Scientist: The target is a phage tail assembly protein from Acidaminococcus, and the stretch being modelled may be only one domain of it. The binder is an 81-residue minibinder.
Target sequence: MAKKELDTVQNSAAEVEENVVVLHKPLADGTDKLVLDFERINGRTLISCEKQARKLDPAITVLALSQVYQALVAGAATNLKYDEVLNLSGKDFTALCLKAQGFLLQ
Starting binder sequence: SLREYRALRRRALKVSAVLRRALEENDWNPLLRRVIRGYRRAVARASTNDDYQRIWRRFTVAHGAAHRSNYRDRQRAAAAQ

Predicted starting complex, target first:
Amino acid sequence: MAKKELDTVQNSAAEVEENVVVLHKPLADGTDKLVLDFERINGRTLISCEKQARKLDPAITVLALSQVYQALVAGAATNLKYDEVLNLSGKDFTALCLKAQGFLLQ
Amino acid sequence: SLREYRALRRRALKVSAVLRRALEENDWNPLLRRVIRGYRRAVARASTNDDYQRIWRRFTVAHGAAHRSNYRDRQRAAAAQ
Repeated sequence: MAKKELDTVQNSAAEVEENVVVLHKPLADGTDKLVLDFERINGRTLISCEKQARKLDPAITVLALSQVYQALVAGAATNLKYDEVLNLSGKDFTALCLKAQGFLLQ
Repeated sequence: SLREYRALRRRALKVSAVLRRALEENDWNPLLRRVIRGYRRAVARASTNDDYQRIWRRFTVAHGAAHRSNYRDRQRAAAAQ
């Protein structure tokens, strides 16, 4: 019973958290998790993010590995402005960027 | 856990494949090429969660410096034309 219940909770949490970042430091409005909606990301969004990323860092070589690009795409997926993504805690910023990287490398 | 290991390994292998193709398609400076090849060799040898996490952290730092070095070399070459 306990093992079965624990396995169920772990599986549910993993499935829910696949495109979710639970914030170590909540946003000012009290939001304590961010859901990344990659289904809203289309080609127009990706191209717009690329233009912005290359202005911010002209040295980019592999776009999908650029944290600037990842942060811009993650911002689009969570409806956050770039500055708001940058203001996240270091752990939360890194987690969010890694989620975007996973999407970009598919 | 085993689930975390598989996820870290899968991501590392995907990154390694992207970088392999990028090396084939680009004429990058020696530093950037060395950093990328070093990452790919380290991923090939990795066997633990700690390995993959350490390799990624090291690569992030080295690649950040290397891609800026590559950009400066390209600007110098363009200015000499």
Where on the target does the binder sit?

Colleague: On a patch made of two kinds of surface. One is helical and mostly greasy: Ala13, Leu65, Leu98, Gln101, Gly102 and Leu105. The other is a loop running from Asp57 through Pro58, Ala59, Ile60 and Thr61 to Val62. Everything we discuss is computed, the structures as much as the effects on binding; nothing has been measured.

Scientist: And which binder residues meet that patch?

Colleague: On helix 1, Arg11 hydrogen-bonds to the backbone of target Leu98 and to Gln101, and also lies against Leu98, while Val15 and Leu19 pack on Leu65. Trp28, in a binder loop, covers Thr61 and Val62, and Leu32 on helix 2 touches Thr61. On helix 3, Trp56 rests on Gln101, His63 hydrogen-bonds to Thr61, His67 bonds to Asp57 and sits on Ala59, and Tyr71 covers Pro58 and Ala59.

Scientist: Start with R11K + R68I. Arg11 makes the hydrogen bonds you describe, and Arg68 on helix 3 only grazes target Ala59. Can you tell me whether R11K + R68I improves or worsens binding to the target?

Colleague: It is predicted to worsen it, by a wide margin, so the parent sequence stays. The model finds no placement it trusts, which leaves no new contacts to read. Lysine keeps the positive charge but has fewer groups for hydrogen bonding, which may matter here. Because both edits came together, neither can be blamed alone.

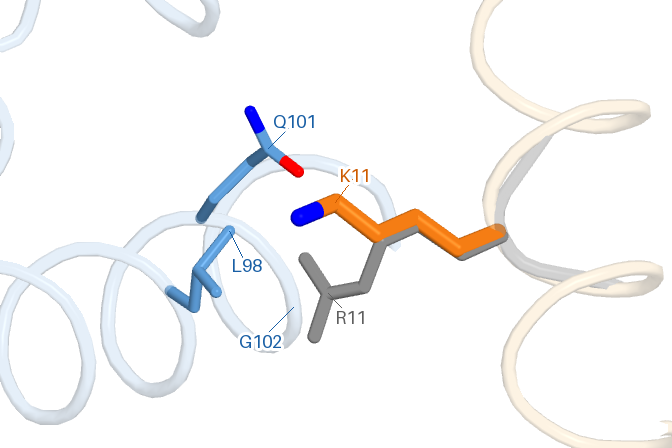
Binder position 11 in R11K, laid onto the earlier design's pose, with the old side chain in gray, the new one in orange and target residues Leu98, Gln101 and Gly102 in blue. In every panel, a dashed line is a polar contact in that particular model; only those that persist from model to model count as bonds in the text.

Scientist: Next, V15M + W28Y. Val15 packs on target Leu65, and Trp28 covers Thr61 and Val62. How would this pair change the binder's engagement with the target?

Colleague: It weakens engagement severely, according to the predictions, and the parent sequence is kept. Again the modelled pose can't be relied on. Methionine is longer and floppier than valine, and tyrosine is smaller than tryptophan, so either edit could disturb the packing. This variant can't separate them.

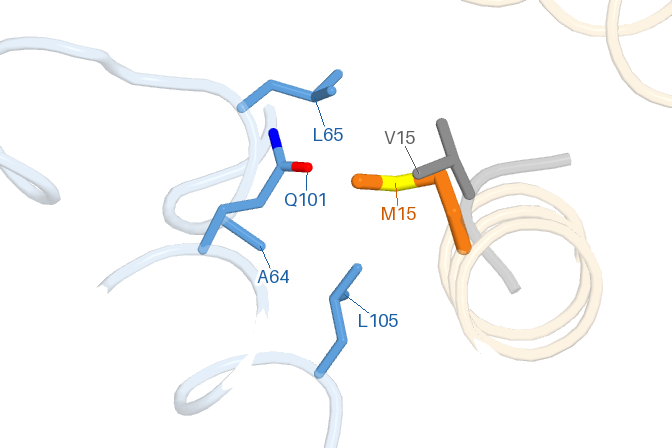
Binder position 15 in V15M, with target residues Ala64, Leu65, Gln101 and Leu105.

Scientist: Now R3G + R68G. Arg3, near the start of helix 1, brushes target Gln10 and Asn11, and Arg68 lightly touches Ala59. So if I introduce both glycines, does binding go down?

Colleague: Yes, it drops, and the predicted loss is large. The parent sequence doesn't change. No dependable pose comes out. The lost contacts were slight, so they don't explain much; glycine does loosen helices, and both positions are helical, so the binder's own fold may suffer. That is only an inference, and the two edits aren't separated.

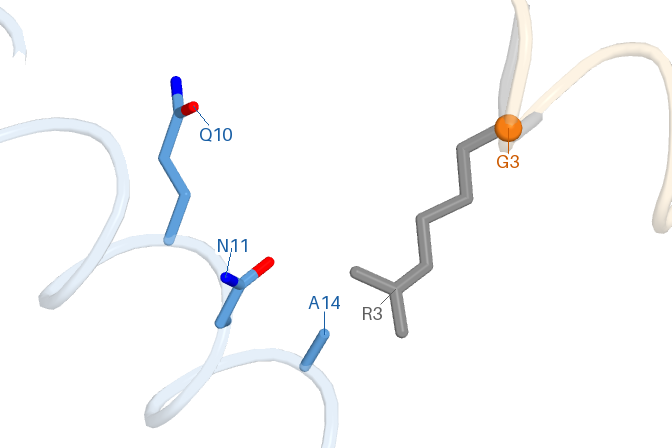
Binder position 3 in R3G, laid onto the earlier design's pose, with target residues Gln10, Asn11 and Ala14.

Scientist: Back to Arg11, this time alone: R11E. The arginine bonds to the Leu98 backbone and Gln101 and lies on Leu98. Would R11E strengthen how the binder grips the target?

Colleague: No, it is predicted to weaken the grip greatly, and the parent sequence carries on. The model can't place this variant with confidence. Glutamate is shorter and reverses the charge, so it probably can't stand in for arginine's hydrogen bonds. Here the loss does belong to position 11.

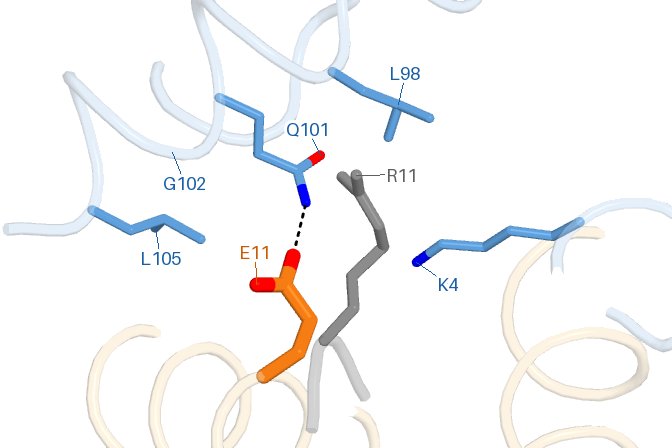
Binder position 11 in R11E, with target residues Lys4, Leu98, Gln101, Gly102 and Leu105.

Scientist: What about Q53N? Gln53 is on helix 3 and has no lasting contact with the target. Can you tell me whether Q53N improves or worsens binding?

Colleague: Neither; it looks neutral in the predictions, and the parent sequence is retained. Asn53 doesn't reach the target either. Swapping one polar amide for a slightly shorter one, away from the contact surface, would be expected to change little.

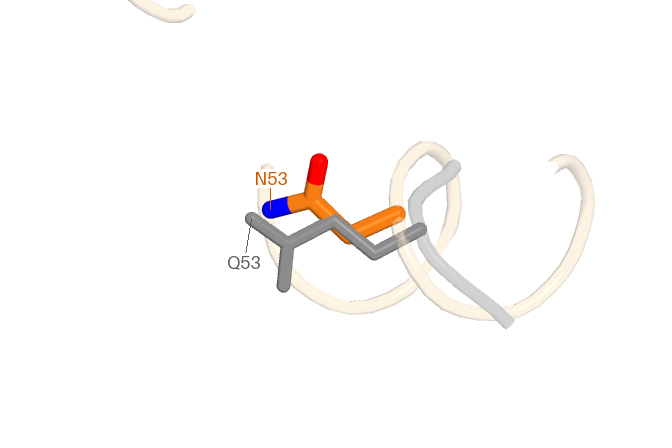
Binder position 53 in Q53N, with no target residue close enough to be drawn.

Scientist: Then Y71I. Tyr71 on helix 3 lies over target Pro58 and Ala59. How would Y71I change the engagement?

Colleague: It weakens it badly, by prediction, so Tyr71 remains in the parent sequence. The model reaches no trustworthy pose. Isoleucine is greasy but lacks the broad aromatic ring, which probably suits a proline and a small alanine better.

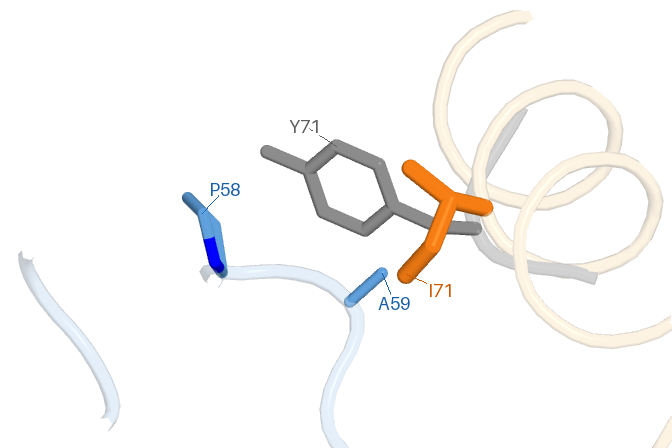
Binder position 71 in Y71I, laid onto the earlier design's pose, with target residues Pro58 and Ala59.

Scientist: Take W28L, without any companion this time. Trp28 covers target Thr61 and Val62. So if I introduce W28L, does binding go down?

Colleague: Yes, and the expected drop is large. The parent sequence keeps its tryptophan. The new interface can't be read, since the pose is uncertain. Leucine is hydrophobic too, but much smaller and not aromatic, so it likely covers less of the loop.

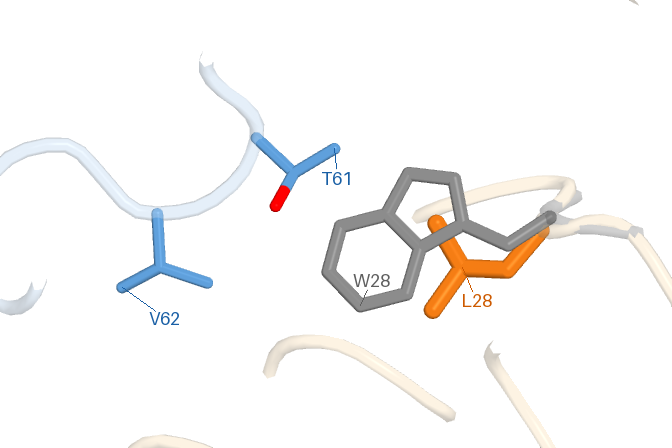
Binder position 28 in W28L, laid onto the earlier design's pose, with target residues Thr61 and Val62.

Scientist: Now a small residue made bigger: A22M. Ala22 on helix 1 just brushes target Val62. Would A22M strengthen the grip?

Colleague: No, the predicted grip is far weaker, and the parent sequence is unchanged. No reliable pose emerges. The likely reason is size: methionine is much bulkier than alanine, and there may be no room for it where the helix runs close to the loop.

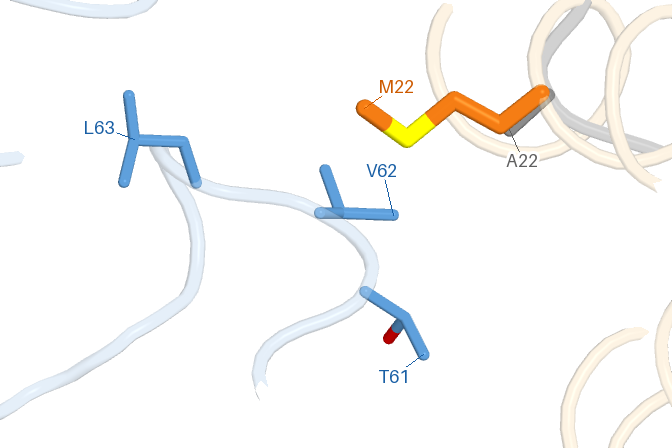
Binder position 22 in A22M, laid onto the earlier design's pose, with target residues Thr61, Val62 and Leu63.

Scientist: Consider R10E + V15I on helix 1. Arg10 has no steady contact with the target, and Val15 packs on Leu65. Can you tell me whether the pair improves or worsens binding?

Colleague: It is predicted to improve it, so this variant becomes the new parent sequence. Ile15 still packs on target Leu65 and now reaches Leu105 as well, plausibly because isoleucine is one carbon larger. Glu10 touches nothing steadily. There are losses too: Arg11 no longer lies on Leu98, though its hydrogen bonds remain, and Trp56 comes off Gln101. The contacts point to V15I, but the two edits were never separated.

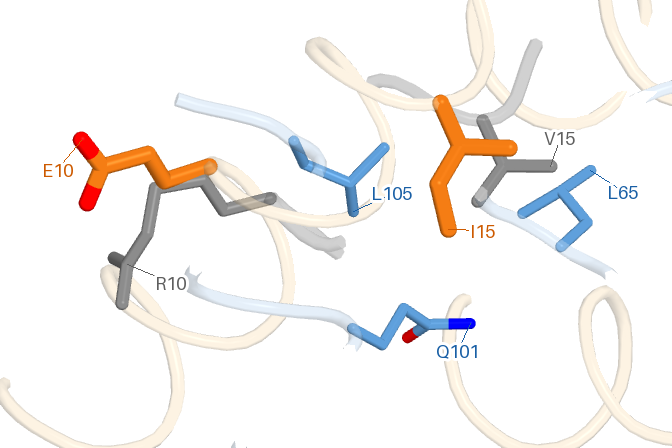
Binder positions 15 and 10 in V15I + R10E, with target residues Leu65, Gln101 and Leu105.

Scientist: On that new parent, Y71L + D73S. Tyr71 covers target Pro58 and Ala59, and Asp73 makes no steady contact. How would the pair change the engagement?

Colleague: It weakens it heavily in the predictions, and the parent sequence stands. Leu71 still sits on Ala59 but loses Pro58. His67 gains a hydrogen bond to the backbone of Ala59, which evidently doesn't make up the difference. Ser73 remains out of contact. Losing the aromatic ring is a reasonable suspect, though with two edits it is only that.

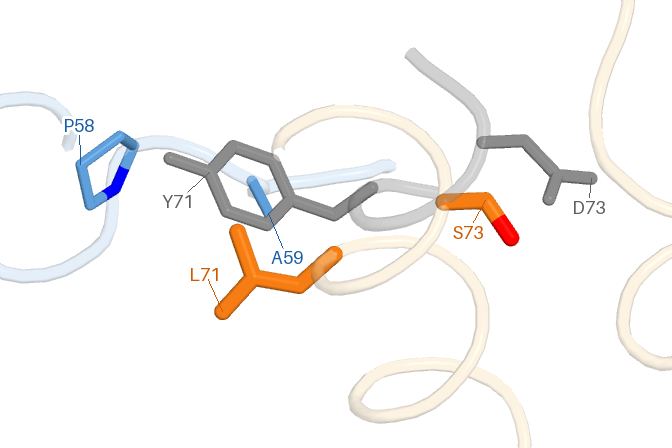
Binder positions 71 and 73 in Y71L + D73S, with target residues Pro58 and Ala59.

Scientist: Then test Y71L by itself, with Tyr71 again starting out over Pro58 and Ala59. So if I introduce Y71L, does binding go down?

Colleague: Yes, again by a large predicted margin, and the parent sequence holds. This time the pose isn't dependable. The result does show that Y71L is enough to cause a heavy loss without D73S. As with isoleucine, a greasy side chain without the ring seems a poor substitute.

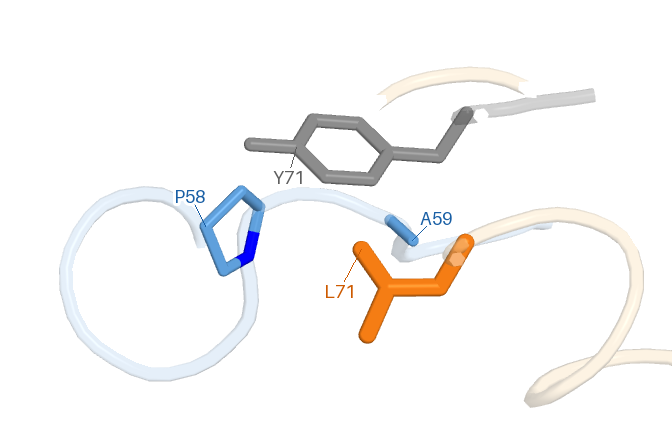
Binder position 71 in Y71L, with target residues Pro58 and Ala59.

Scientist: Now H63M. His63 on helix 3 hydrogen-bonds to target Thr61. Would H63M strengthen how the binder grips the target?

Colleague: No, the grip is predicted to become much weaker, so the parent sequence keeps His63. The model offers no firm pose. Methionine can't replace histidine's hydrogen bond to the threonine, which may be part of the problem.

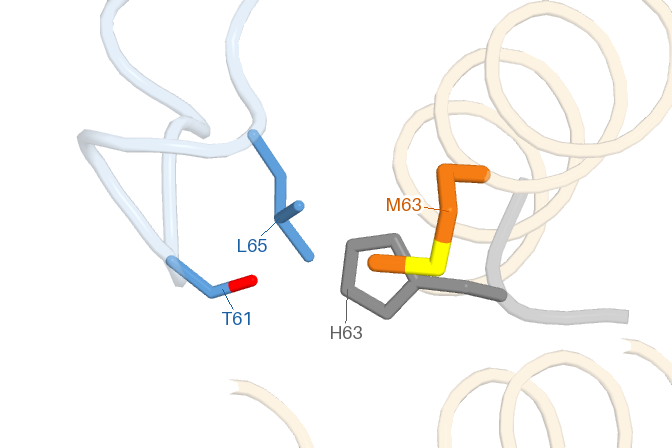
Binder position 63 in H63M, with target residues Thr61 and Leu65.

Scientist: Next, R3E + L32I. Arg3 now skims target Ala14 and Glu15, and Leu32 on helix 2 packs on Thr61. Can you tell me whether this pair improves or worsens binding?

Colleague: It worsens it, and the predicted loss is large; nothing is carried forward. There is no confident interface to examine. R3E puts a negative charge near target Glu15, which could repel, while L32I changes the shape of a packing residue. The variant can't say which matters.

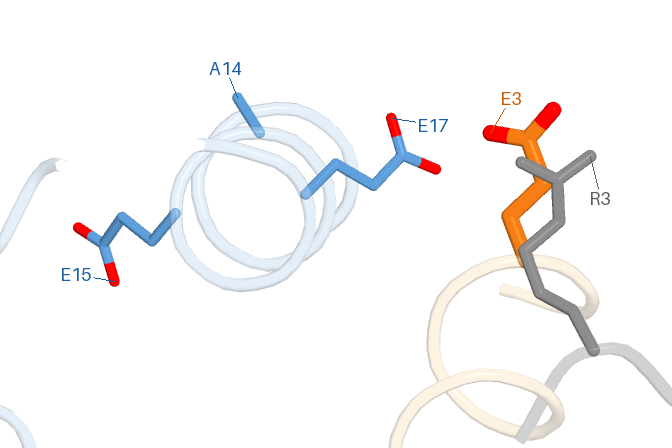
Binder position 3 in R3E, with target residues Ala14, Glu15 and Glu17.

Scientist: Position 71 once more: Y71E, replacing the tyrosine that covers Pro58 and Ala59. How would it change the engagement?

Colleague: It weakens it drastically, as modelled, and Tyr71 stays in the parent sequence. The pose is unreliable. A charged side chain is a poor match for a proline and an alanine, and the ring is gone as well.

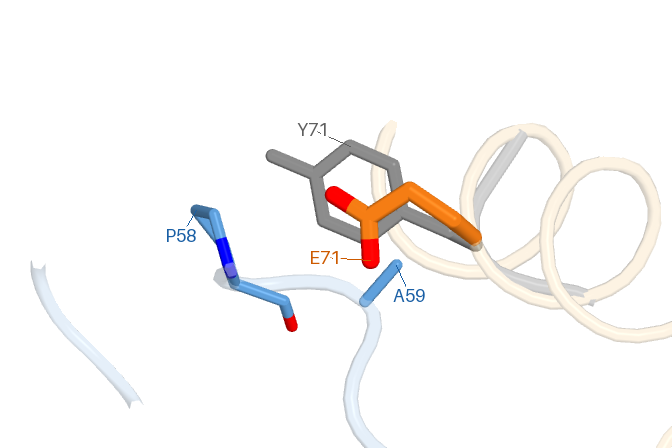
Binder position 71 in Y71E, laid onto the earlier design's pose, with target residues Pro58 and Ala59.

Scientist: Try H67E. In the current parent, His67 packs on target Ala59, and Asp57 is nearby. Glutamate would bring a negative charge towards that aspartate. So if I introduce H67E, does binding go down?

Colleague: No, it is predicted to go up, and this variant becomes the parent sequence. Glu67 does end up close to Asp57, which should cost something. But it hydrogen-bonds to both the side chain and the backbone of Thr61, and packs on Ala59, Ile60 and Thr61. Those gains probably outweigh the repulsion, and also the loss of His63's hydrogen bond to Thr61.

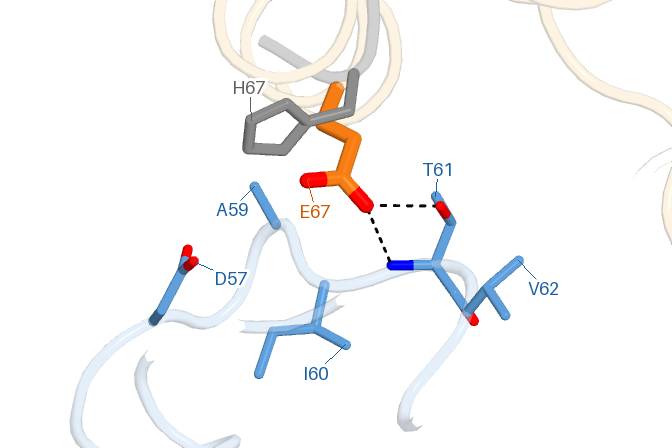
Binder position 67 in H67E, with target residues Asp57, Ala59, Ile60, Thr61 and Val62.

Scientist: With that parent, R11V. Arg11 still hydrogen-bonds to the Leu98 backbone and Gln101. Would R11V strengthen the grip?

Colleague: No, it is predicted to weaken it, plainly though less drastically than many of the others. The parent sequence keeps its arginine. Val11 only skims target Gln101 and Leu105, and the binder shifts its pose. Valine's side chain can't form hydrogen bonds, so both of arginine's are lost, which likely explains the drop.

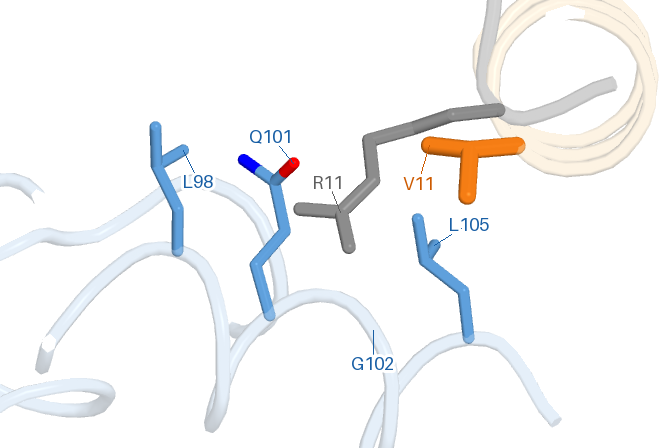
Binder position 11 in R11V, with target residues Leu98, Gln101, Gly102 and Leu105.

Scientist: Now E67D + Y71T. Glu67 has its bonds to Thr61 and its packing along the loop, and Tyr71 covers Pro58 and Ala59. Can you tell me whether the pair improves or worsens binding?

Colleague: It worsens it by a wide predicted margin, so both residues stay as they are in the parent sequence. Asp67 keeps a hydrogen bond to the Thr61 side chain but loses the one to its backbone, along with the contact to Ile60. Thr71 touches Ala59 but not Pro58. The pose shifts, and His63 regains its bond to Thr61 without rescuing the variant. Both new side chains are smaller, so reduced reach is a fair guess, but the loss can't be divided between them.

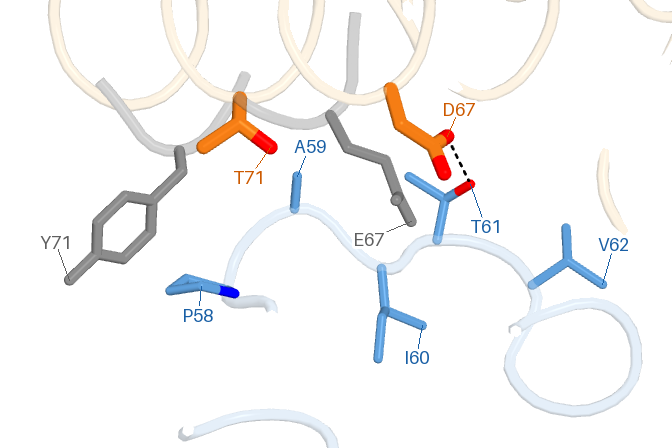
Binder positions 67 and 71 in E67D + Y71T, with target residues Pro58, Ala59, Ile60, Thr61 and Val62.

Scientist: And H63N? In this parent, His63 merely grazes target Thr61. How would H63N change the engagement?

Colleague: It leaves it about the same, by prediction, so the parent sequence isn't replaced. Asn63 makes no steady contact, and the pose moves somewhat. With Glu67 already bonded to Thr61, His63 had little left to lose, which may be why this edit costs so little.

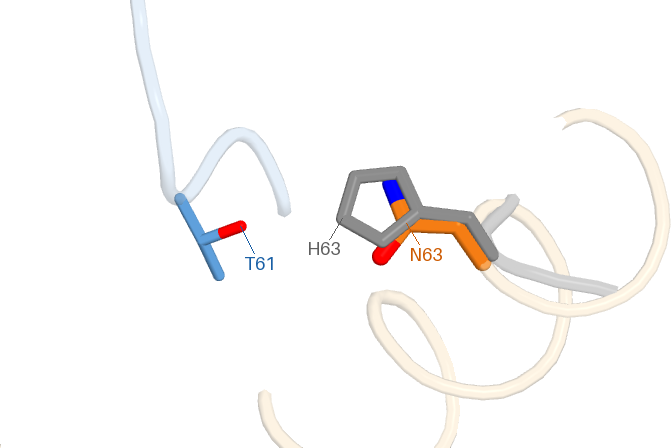
Binder position 63 in H63N, with target residue Thr61.

Scientist: So which design comes out on top?

Colleague: The parent sequence we have just been using: the starting binder with R10E, V15I and H67E. It is predicted to bind far better than the start, and its modelled interface is confident.
Best design sequence: SLREYRALRERALKISAVLRRALEENDWNPLLRRVIRGYRRAVARASTNDDYQRIWRRFTVAHGAAERSNYRDRQRAAAAQ

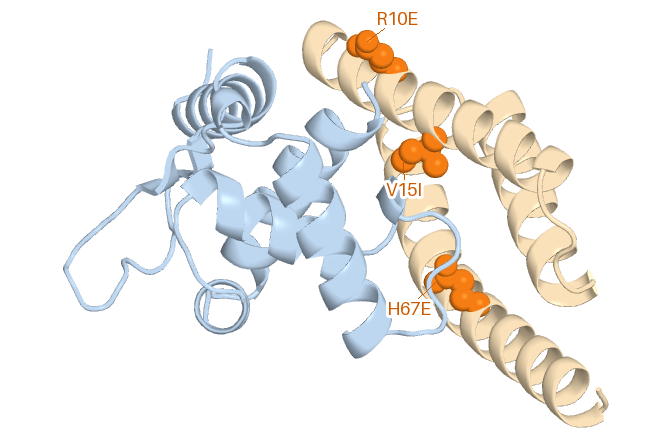
The whole final complex, with the target in pale blue, the binder in pale orange and the side chains that differ from the start shown as orange spheres.

Scientist: What does this target want from a binder, then?

Colleague: The predictions favor a greasy, well-fitted helix 1 against the target's helices, and aromatic cover plus hydrogen bonding along its loop. At position 11, keep arginine, which bonds to the Leu98 backbone and Gln101; glutamate and valine both lose out alone, and lysine did so alongside another edit. At 15, a compact branched side chain suits Leu65, and isoleucine also reaches Leu105, though its benefit came together with R10E. Leu19 packs on Leu65 too, but was never varied.

Scientist: And along the loop?

Colleague: Keep a large aromatic at both ends: Trp28 over Thr61 and Val62, and Tyr71 over Pro58 and Ala59. Leucine fails at either position, and isoleucine and glutamate also fail at 71. At 67, the predictions favor glutamate, long enough to bond with Thr61 despite sitting near Asp57; aspartate looks worse, though it was tried only together with Y71T. Position 63 depends on context: methionine was costly while His63 held Thr61, but asparagine was tolerated once Glu67 had taken over that role. Avoid bulk at Ala22. Leave positions 3, 32 and 68 open, because their edits always came with others.